# Substitutions in an antibody Fv directed at a putative PUA domain protein

A lysine in a loop of the target, a putative PUA RNA-binding domain-containing protein from saccharomyceta, was contacted by both chains of the starting antibody Fv. All structures and outcomes described here were computed, and none reflects a measured affinity.

Target sequence: MPLNFLGTSSNSGDPTQDWTNKLVGKTVSDSSHSETNFCKKDLPQQCRVIHPGMLVTKDFRPERLNVHVREDGIVSHVQHG

Starting Fv: VH: QVQLVQSGAEVKKPGSSVKVSCKASGGSVRNIAISWVRQAPGQGLEWMGWIVLYNGETNYAQKFQGRVIITADESSNTAYMELNSLKSEDTAVYYCAKAYEEYNEEYNYYLAIGLDIWGQGTMVTVSS VL: DIVLTQTPLSLPVSLGDQASISCRSSQSLLNSDGNTYLHWYLQKPGQSPKLLIYKVSNRFSGVPDRFSGSGSGTDFTLKISRVEAEDLGVYFCSQEDETSRTTFGAGTKLELK

Computed backbone of the complex, before any changes:
């Protein structure tokens, strides 16, 4: 296996990975940025935060960030769509 | 179960606007999506757009983009459809209808598909 | 937009007849998630439409088992095994595409001969 498979920059052209790095493992709230919180005002304009049990529409919007949170409020994953 | 009650019939002049309300009650009403569908006399059904009540996100049919504004007041569980620059061909019954919520057990959300609960309809007549 | 073509536009029947209504789409309705969001509604005279069948073949709650839906791709059918008086009215197919926009067929009027 070539060792350079891991050489892809996380900030260079994969916006889903960039947002994963910023959000996963953190809460999203009005509080300032920290190791444990992402300030919600800095989410992109096209964004929906999906809590457990919410209604989700099936429309695909390639620029919309979907931020999935667990019942404890911690971001589990993100994707564009 | 959820019920949808619409505002009463309206008679409008060409060039004016109409705003029809749709109040959701019963059941779990804050977690719904509302579509607007119209039916001209003797004609078929024409989808206009939808709104998700809890976040105000909308989607419009291309034909109505720029003429229709769909809004919601989450505190009253009411959706509104406003149609501008009315013409005689806008004479129709206007329905609101709730998306069916299909549960996704794997990811613990409800997918909005189809239209399971319909309001009673609001007749809008556009005449001089 | 995806066009849905229903045939026939009018279907005269006697009570107890089997009825079959076709809905054909201008392009495949298979979505990227592997589902097909093709639905059937009945509108009785003077009433709002009611959902009968969702996602091709699933009967909505309270819909009698004499109603069945089938099809795939571009070709879909609603069948009524034994028509009853309460089944008379206009039947619409609908679809939702990847943009979550809905289109309807023009309708099929099921009426007594």
């Amino acid at each position: 296996m070539p060792l350079n498979f891991l050489g892809t920059s996380s900030n260079s052209g994969d916006p889903t990975q960039d947002w994963t790095n910023k959000l996963v493992g953190k809460t999203v709230s009005d509080s300032s940025h920290s190791e444990t919180n992402f300030c919600k005002k800095d989410l992109p304009q096209q964004c929906r935060v999906i809590h457990p049990g919410m209604l989700v529409t099936k429309d695909f919007r390639p620029e919309r960030l979907n931020v999935h949170v667990r019942e404890d409020g911690i971001v589990s994953h993100v994707q564009h769509g | 179960q959820v019920q949808l009650v619409q505002s009463g019939a309206e008679v409008k002049k060409p060039g004016s606007s109409v705003k029809v309300s749709c109040k959701a009650s019963g059941g779990s009403v804050r977690n719904i999506a509302i579509s607007w569908v119209r039916q001209a006399p003797g004609q078929g059904l024409e989808w206009m757009g939808w709104i998700v009540l809890y976040n105000g996100e909308t989607n419009y049919a291309q034909k109505f983009q720029g003429r229709v504004i769909i809004t919601a007041d989450e505190s009253s569980n009411t959706a509104y459809m406003e149609l501008n620059s009315l013409k005689s061909e806008d004479t129709a019954v206007y329905y609101c209808a709730k998306a069916y919520e299909e549960y996704n057990e794997e990811y613990n959300y409800y997918l909005a598909i189809g239209l399971d609960i319909w309001g009673q309809g609001t007749m809008v007549t556009v005449s001089s | 937009d995806i066009v849905l073509t229903q045939t026939p536009l009018s279907l005269p029947v006697s009570l107890g007849d089997q009825a079959s209504i076709s809905c054909r789409s201008s392009q495949s309705l298979l979505n990227s998630d592997g589902n097909t969001y093709l639905h059937w509604y009945l509108q009785k005279p003077g009433q709002s439409p009611k959902l009968l069948i969702y996602k091709v073949s699933n009967r909505f709650s309270g819909v009698p088992d004499r109603f069945s839906g089938s099809g795939s791709g571009t070709d879909f059918t609603l069948k009524i095994s034994r028509v009853e008086a309460e089944d008379l009215g206009v039947y619409f197919c609908s679809q939702e595409d990847e943009t979550s926009r809905t289109t309807f067929g023009a309708g099929t009027k099921l009426e007594l001969k």

Numbering is sequential along each chain. Binder residues are marked VH or VL, and unmarked residues belong to the target. In the starting model, CDR-H3 ran along Gly53 to Lys58, CDR-H2 reached Arg61 and Arg64, and CDR-L1 and CDR-L3 gathered around Lys58. Each design was compared with its parent sequence, the best obtained up to that point.

(1) The variant with VH Ala33→Phe, VH Trp50→Tyr and VH Glu57→Tyr seemed, in the prediction, to bind about as strongly as the parent sequence. Neither tyrosine made a stable contact, which cost the packing on Thr57 and Asp59 and the salt bridges to Arg61 and Arg64. The pose shifted, and hydrogen bonds to Gly53, Leu55 and Arg61 were lost. Closer packing of VH Phe33 on Leu55 and a new salt bridge from VH Arg30 to Glu71 may have helped compensate. The parent sequence was kept.

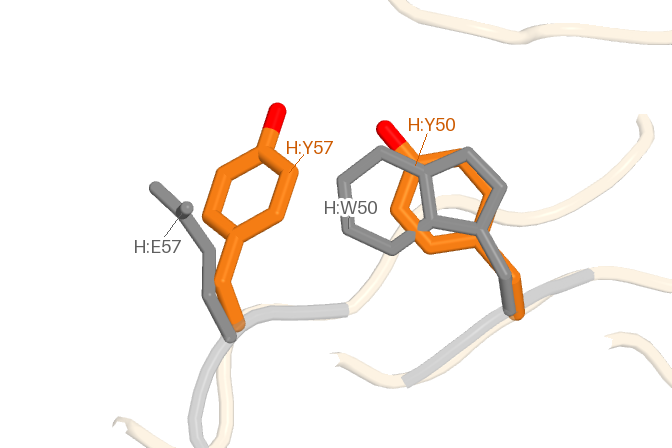
VH Glu57→Tyr and VH Trp50→Tyr, with the old binder laid onto the new pose; old side chains are gray, new ones orange and target residues blue, although none is near enough to appear here. Throughout, dashed lines are the polar contacts of just the one model drawn; the text counts only contacts that most of the models share.

(2) Following VH Tyr54→Phe, VH Tyr110→Val and VL Tyr37→Asp, the complex showed impaired predicted binding. The three tyrosines had contacted Met54 and Leu55, the stretch from Gly53 to Val56, and Lys58, respectively. No reliable pose was obtained, so the loss could not be traced to any one contact. The substitutions were dropped.

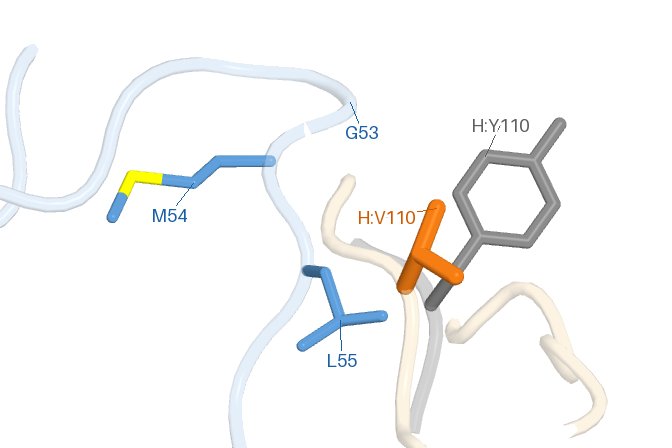
VH Tyr110→Val beside target Gly53, Met54 and Leu55.

(3) VL Ser100→Ala was flagged for a possible gain in predicted affinity. This CDR-L3 residue lay against Lys58 and Asp59 both before and after, so the contacts did not explain the gain. One possibility is that alanine avoided the cost of partly burying an unpaired hydroxyl. This design became the parent sequence.

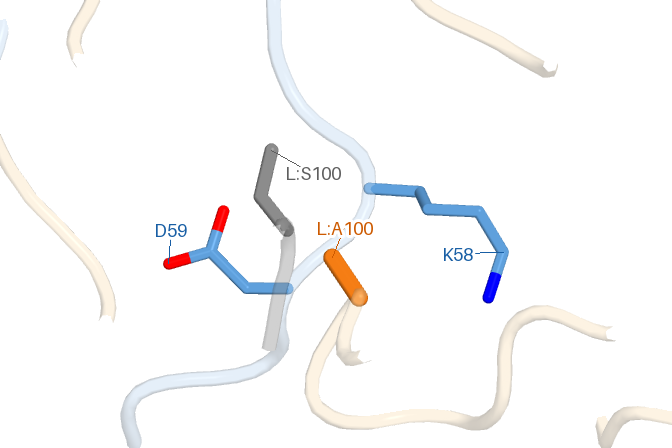
VL Ser100→Ala beside target Lys58 and Asp59.

(4) With VH Asn108→Asp and VH Leu111→Tyr, modelled binding trailed that of the parent sequence. In CDR-H3, VH Asp108 kept the backbone hydrogen bond to Gly53 but no longer rested on Pro52. VH Tyr111 still met Val56 and Lys58, yet VH Ala112 lost its packing on Thr57, and VL Asn31 and VL Ala100 lost contacts with Lys58. The larger ring may have crowded its neighbours. Neither substitution was kept.

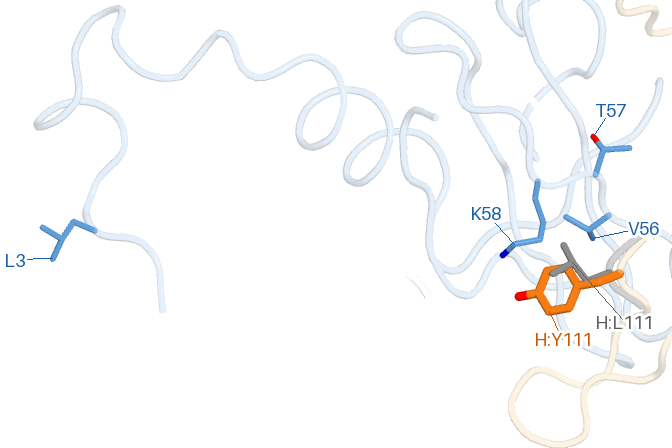
VH Leu111→Tyr with target Leu3, Val56, Thr57 and Lys58.

(5) The variant with VH Ile32→Phe, VH Leu111→Pro and VL Asn31→Asp appeared by computation to bind far less strongly than the parent sequence. VH Ile32 had grazed Leu55, VH Leu111 had packed against Val56 and Lys58, and VL Asn31 had hydrogen-bonded to Lys58. The variant could not be placed with confidence and was discarded. Proline may have distorted the CDR-H3 backbone that paired with the target, although its effect was not isolated.

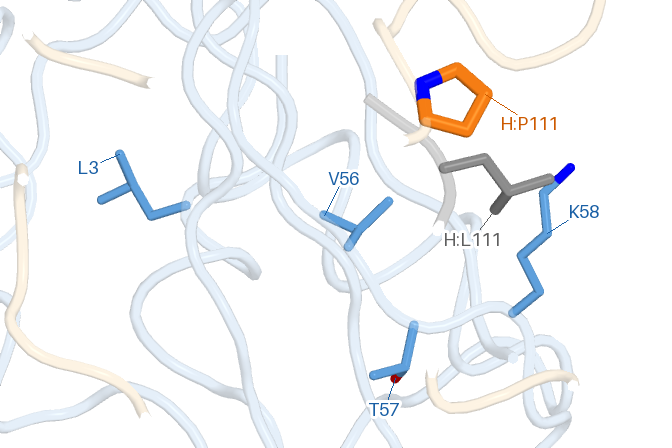
VH Leu111→Pro with target Leu3, Val56, Thr57 and Lys58.

(6) Following VH Tyr107→Phe, VH Tyr109→Leu and VL Asn31→Asp, the complex showed improved predicted binding. VH Phe107 packed against Leu3 and Leu6, whereas the tyrosine had made no lasting contact. VH Leu109 added Leu6 and Ile50 to the existing contact with Val56, and VL Asp31 turned the hydrogen bond with Lys58 into a salt bridge. VH Leu111 also reached Phe5 and VL Asp33 reached Leu3, while VH Asn108 left Pro52. Both wider hydrophobic burial and charge pairing plausibly contributed, and all three substitutions were carried forward.

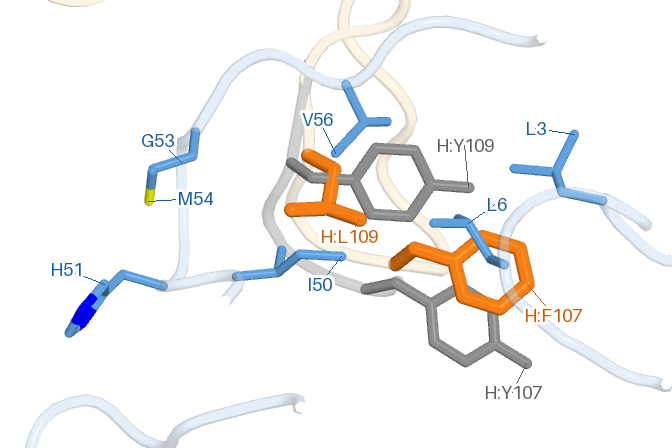
VH Tyr109→Leu and VH Tyr107→Phe among target residues including Leu3, Leu6, Ile50 and Val56.

(7) VH Tyr54→Phe with VL Tyr37→Trp was flagged for a possible large loss of predicted affinity. VH Tyr54 had packed against Met54 and hydrogen-bonded to the Leu55 backbone, and VL Tyr37 had lain against Lys58. Phenylalanine lacks the hydroxyl, and tryptophan may have been too bulky beside the lysine, but without a dependable pose neither explanation could be checked. The parent sequence was retained.

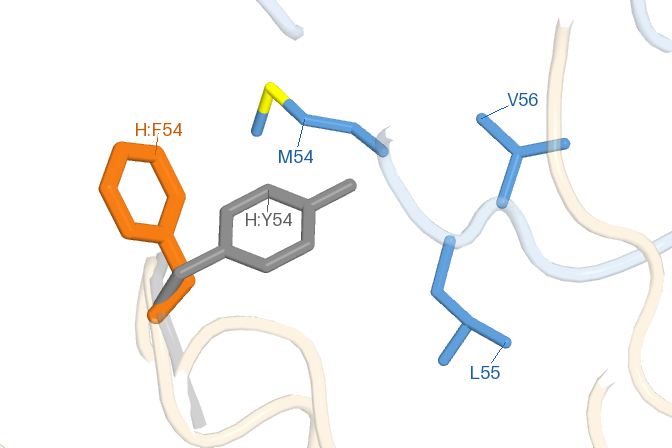
VH Tyr54→Phe, laid onto the earlier design's pose, with target Met54, Leu55 and Val56.

(8) With VH Asn104→Gln and VH Tyr110→Leu, computed binding surpassed that of the parent sequence. VH Gln104, like the asparagine, only brushed Leu3. VH Leu110 preserved the backbone hydrogen bonds to Met54 and Val56 and the packing on Leu55, but gave up Gly53. No new contact accounted for the gain. Both substitutions entered the parent sequence.

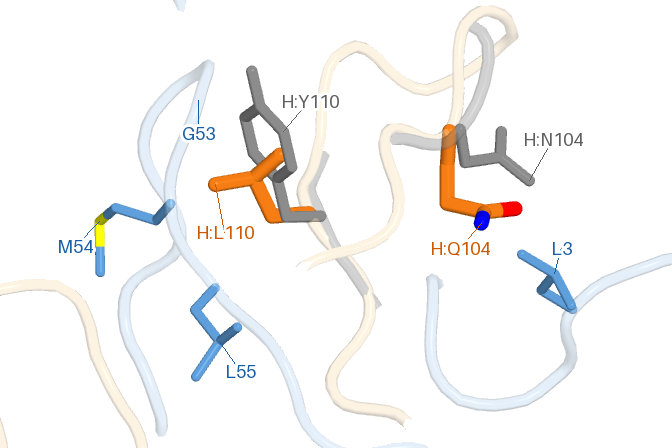
VH Tyr110→Leu and VH Asn104→Gln with target Leu3, Gly53, Met54 and Leu55.

(9) The variant with VH Tyr54→Phe alone seemed, as modelled, to bind less strongly than the parent sequence. This CDR-H2 ring stayed on Met54 but lost both its packing against Leu55 and its hydrogen bond to that residue's backbone. Because only the hydroxyl had been removed, that group probably anchored the ring to the target loop. Tyrosine was retained.

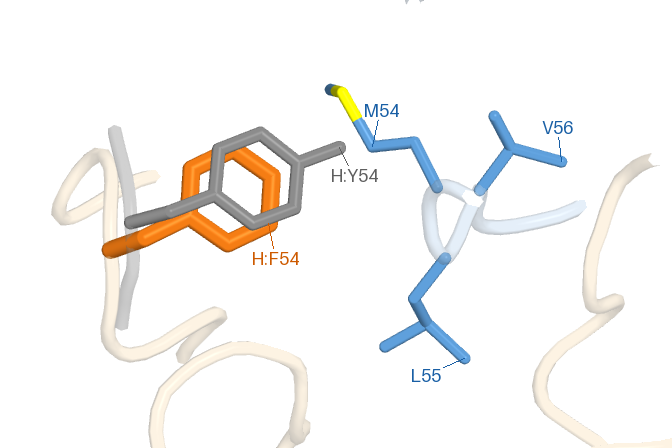
VH Tyr54→Phe beside target Met54, Leu55 and Val56.

(10) Following VH Thr58→Glu and VL Asp31→Trp, the complex showed severely impaired predicted binding. VH Thr58 had bonded to Arg61 through its backbone, which glutamate could in principle also do. Tryptophan, however, could not reproduce the salt bridge from VL Asp31 to Lys58, making it the likelier cause, although no trustworthy pose was available to support this. The design was set aside.

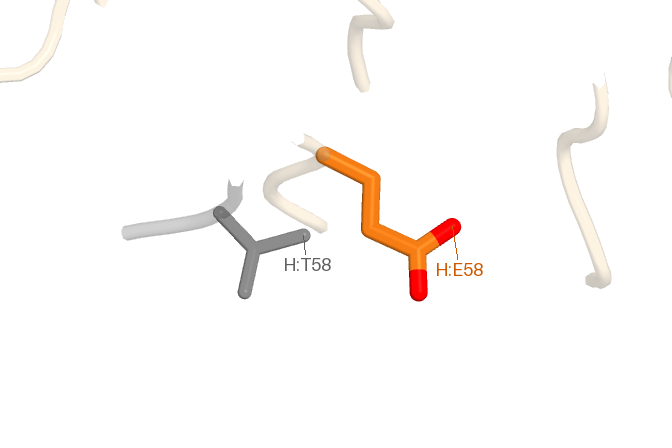
VH Thr58→Glu, with no target residue near enough to be drawn.

(11) VH Tyr54→Asn, VH Glu101→Pro and VH Leu109→Tyr were together flagged for a possible steep fall in predicted affinity. VH Asn54 lost Leu55 and only skimmed Met54, while VH Pro101 scarcely reached Leu55, against which the glutamate had packed. VH Tyr109 kept Val56 but lost Leu6 and Ile50, and the salt bridge from VH Glu57 to Arg61 also broke. Regained contacts with Pro52 and Gly53 apparently did not offset these losses, and the parent sequence stood.

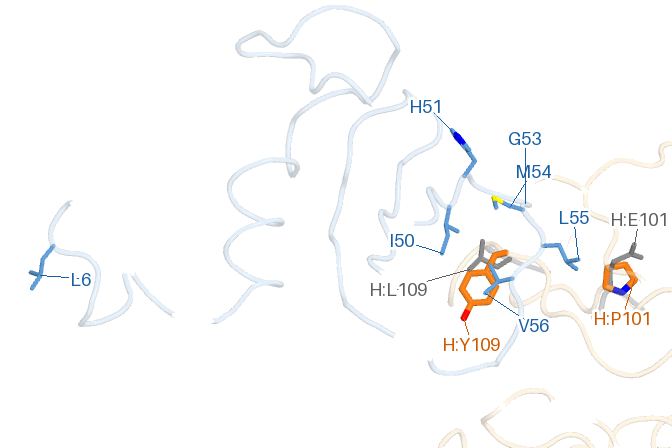
VH Leu109→Tyr and VH Glu101→Pro among target residues including Leu6, Ile50, Leu55 and Val56.

(12) With VH Gln104→Arg, VL Asp31→Thr and VL Tyr37→Ser, expected binding fell far behind that of the parent sequence. VH Gln104 had hardly contacted Leu3, whereas the two CDR-L1 residues had given Lys58 a counter-charge and an aromatic surface. Small neutral side chains offer neither, which may explain the result, although the variant's pose was uncertain. Nothing was carried forward.

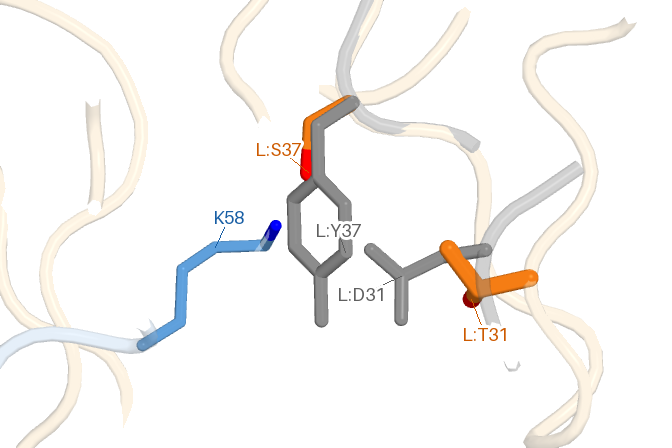
VL Asp31→Thr and VL Tyr37→Ser, laid onto the earlier design's pose, with target Lys58.

(13) The variant with VH Trp50→Met, VH Tyr54→Asn and VH Phe107→Ile appeared in the prediction to bind far less strongly than the parent sequence. VH Met50 kept Thr57 but not Asp59, VH Asn54 again lost Leu55 and only grazed Met54, and VH Ile107 failed to hold Leu3 and Leu6. VL Ala100 also left Lys58. The smaller side chains probably covered too little of the target, despite a new hydrogen bond from VH Asn59 to Arg61. The design was not kept.

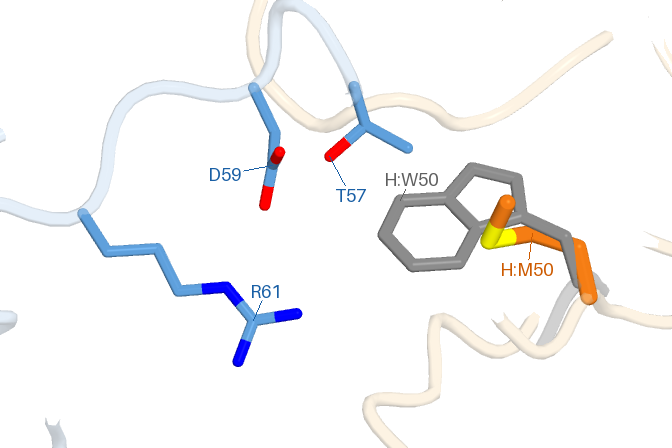
VH Trp50→Met with target Thr57, Asp59 and Arg61.

(14) Following VH Leu109→Phe, VL Tyr37→Lys and VL Thr99→Tyr, the complex showed greatly impaired modelled binding. The original residues had, respectively, fitted among Leu6, Ile50 and Val56, lain against Lys58, and lightly touched Asp59. The new lysine may have repelled Lys58, and either ring may have clashed, but no credible pose emerged to distinguish these causes. The parent sequence was unchanged.

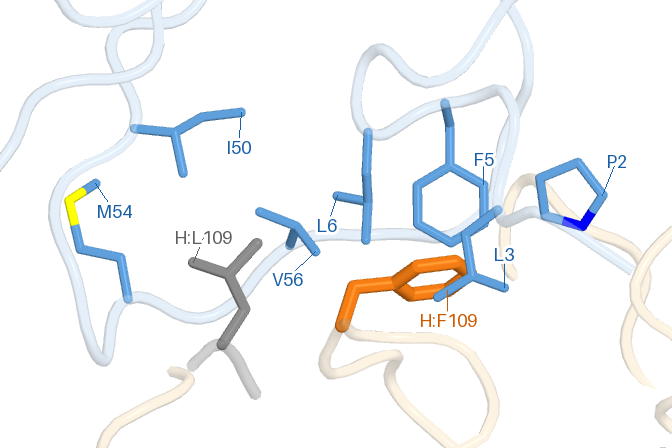
VH Leu109→Phe, laid onto the earlier design's pose, with target residues including Leu6, Ile50 and Val56.

(15) VH Tyr54→Phe with VH Leu111→Lys was flagged for a possible large drop in computed affinity. The tyrosine had engaged Met54 and Leu55, and the leucine Phe5, Val56 and Lys58; the variant had no well-defined pose. Because VH Tyr54→Phe alone had cost less in design 9, the lysine probably added to the loss by bringing a positive charge to a largely hydrophobic spot beside Lys58. Both substitutions were dropped.

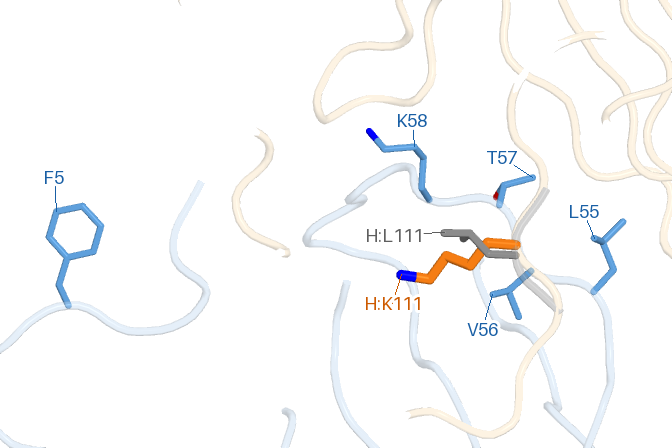
VH Leu111→Lys with target Phe5, Leu55, Val56, Thr57 and Lys58.

Design 8 was the best overall, with a confidently modelled interface and far better predicted binding than the starting Fv. It carried VH Asn104→Gln, VH Tyr107→Phe, VH Tyr109→Leu, VH Tyr110→Leu, VL Asn31→Asp and VL Ser100→Ala.

Final Fv: VH: QVQLVQSGAEVKKPGSSVKVSCKASGGSVRNIAISWVRQAPGQGLEWMGWIVLYNGETNYAQKFQGRVIITADESSNTAYMELNSLKSEDTAVYYCAKAYEEYQEEFNLLLAIGLDIWGQGTMVTVSS VL: DIVLTQTPLSLPVSLGDQASISCRSSQSLLDSDGNTYLHWYLQKPGQSPKLLIYKVSNRFSGVPDRFSGSGSGTDFTLKISRVEAEDLGVYFCSQEDETARTTFGAGTKLELK

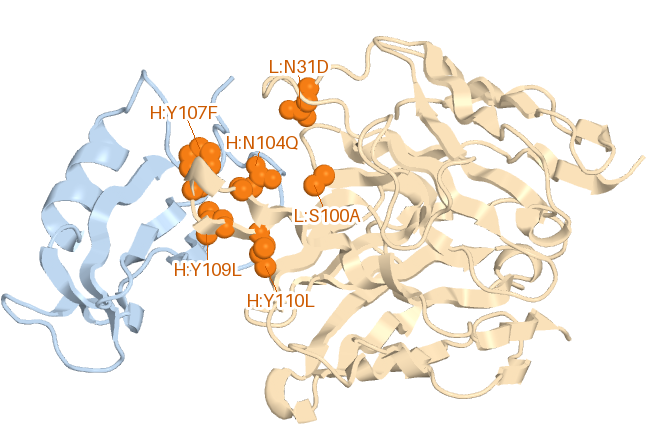
The whole final complex, with the target pale blue, the binder pale orange and side chains that differ from the start as orange spheres.

The predictions favored a CDR-H3 whose backbone paired with Gly53, Met54 and Val56 through VH positions 108, 110 and 112. Alongside that pairing, they favored hydrophobic side chains: VH Phe107, VH Leu109 and VH Leu111 over Leu3, Phe5, Leu6, Ile50 and Val56, and VH Leu110 against Leu55. Around Lys58, the preferred combination was aspartate at VL 31, tyrosine at VL 37 and alanine at VL 100. In CDR-H2, VH Tyr54 was preferred with its hydroxyl intact, while VH Trp50 and VH Glu57 contacted Thr57, Asp59 and the two arginines but were replaceable in one shifted pose. Only the preferences at VH 54 and VL 100 rested on single substitutions. The combined substitutions argued, less directly, for avoiding proline, lysine or tyrosine at VH 111, aromatic rings at VH 109, and loss of the acidic or aromatic partner of Lys58.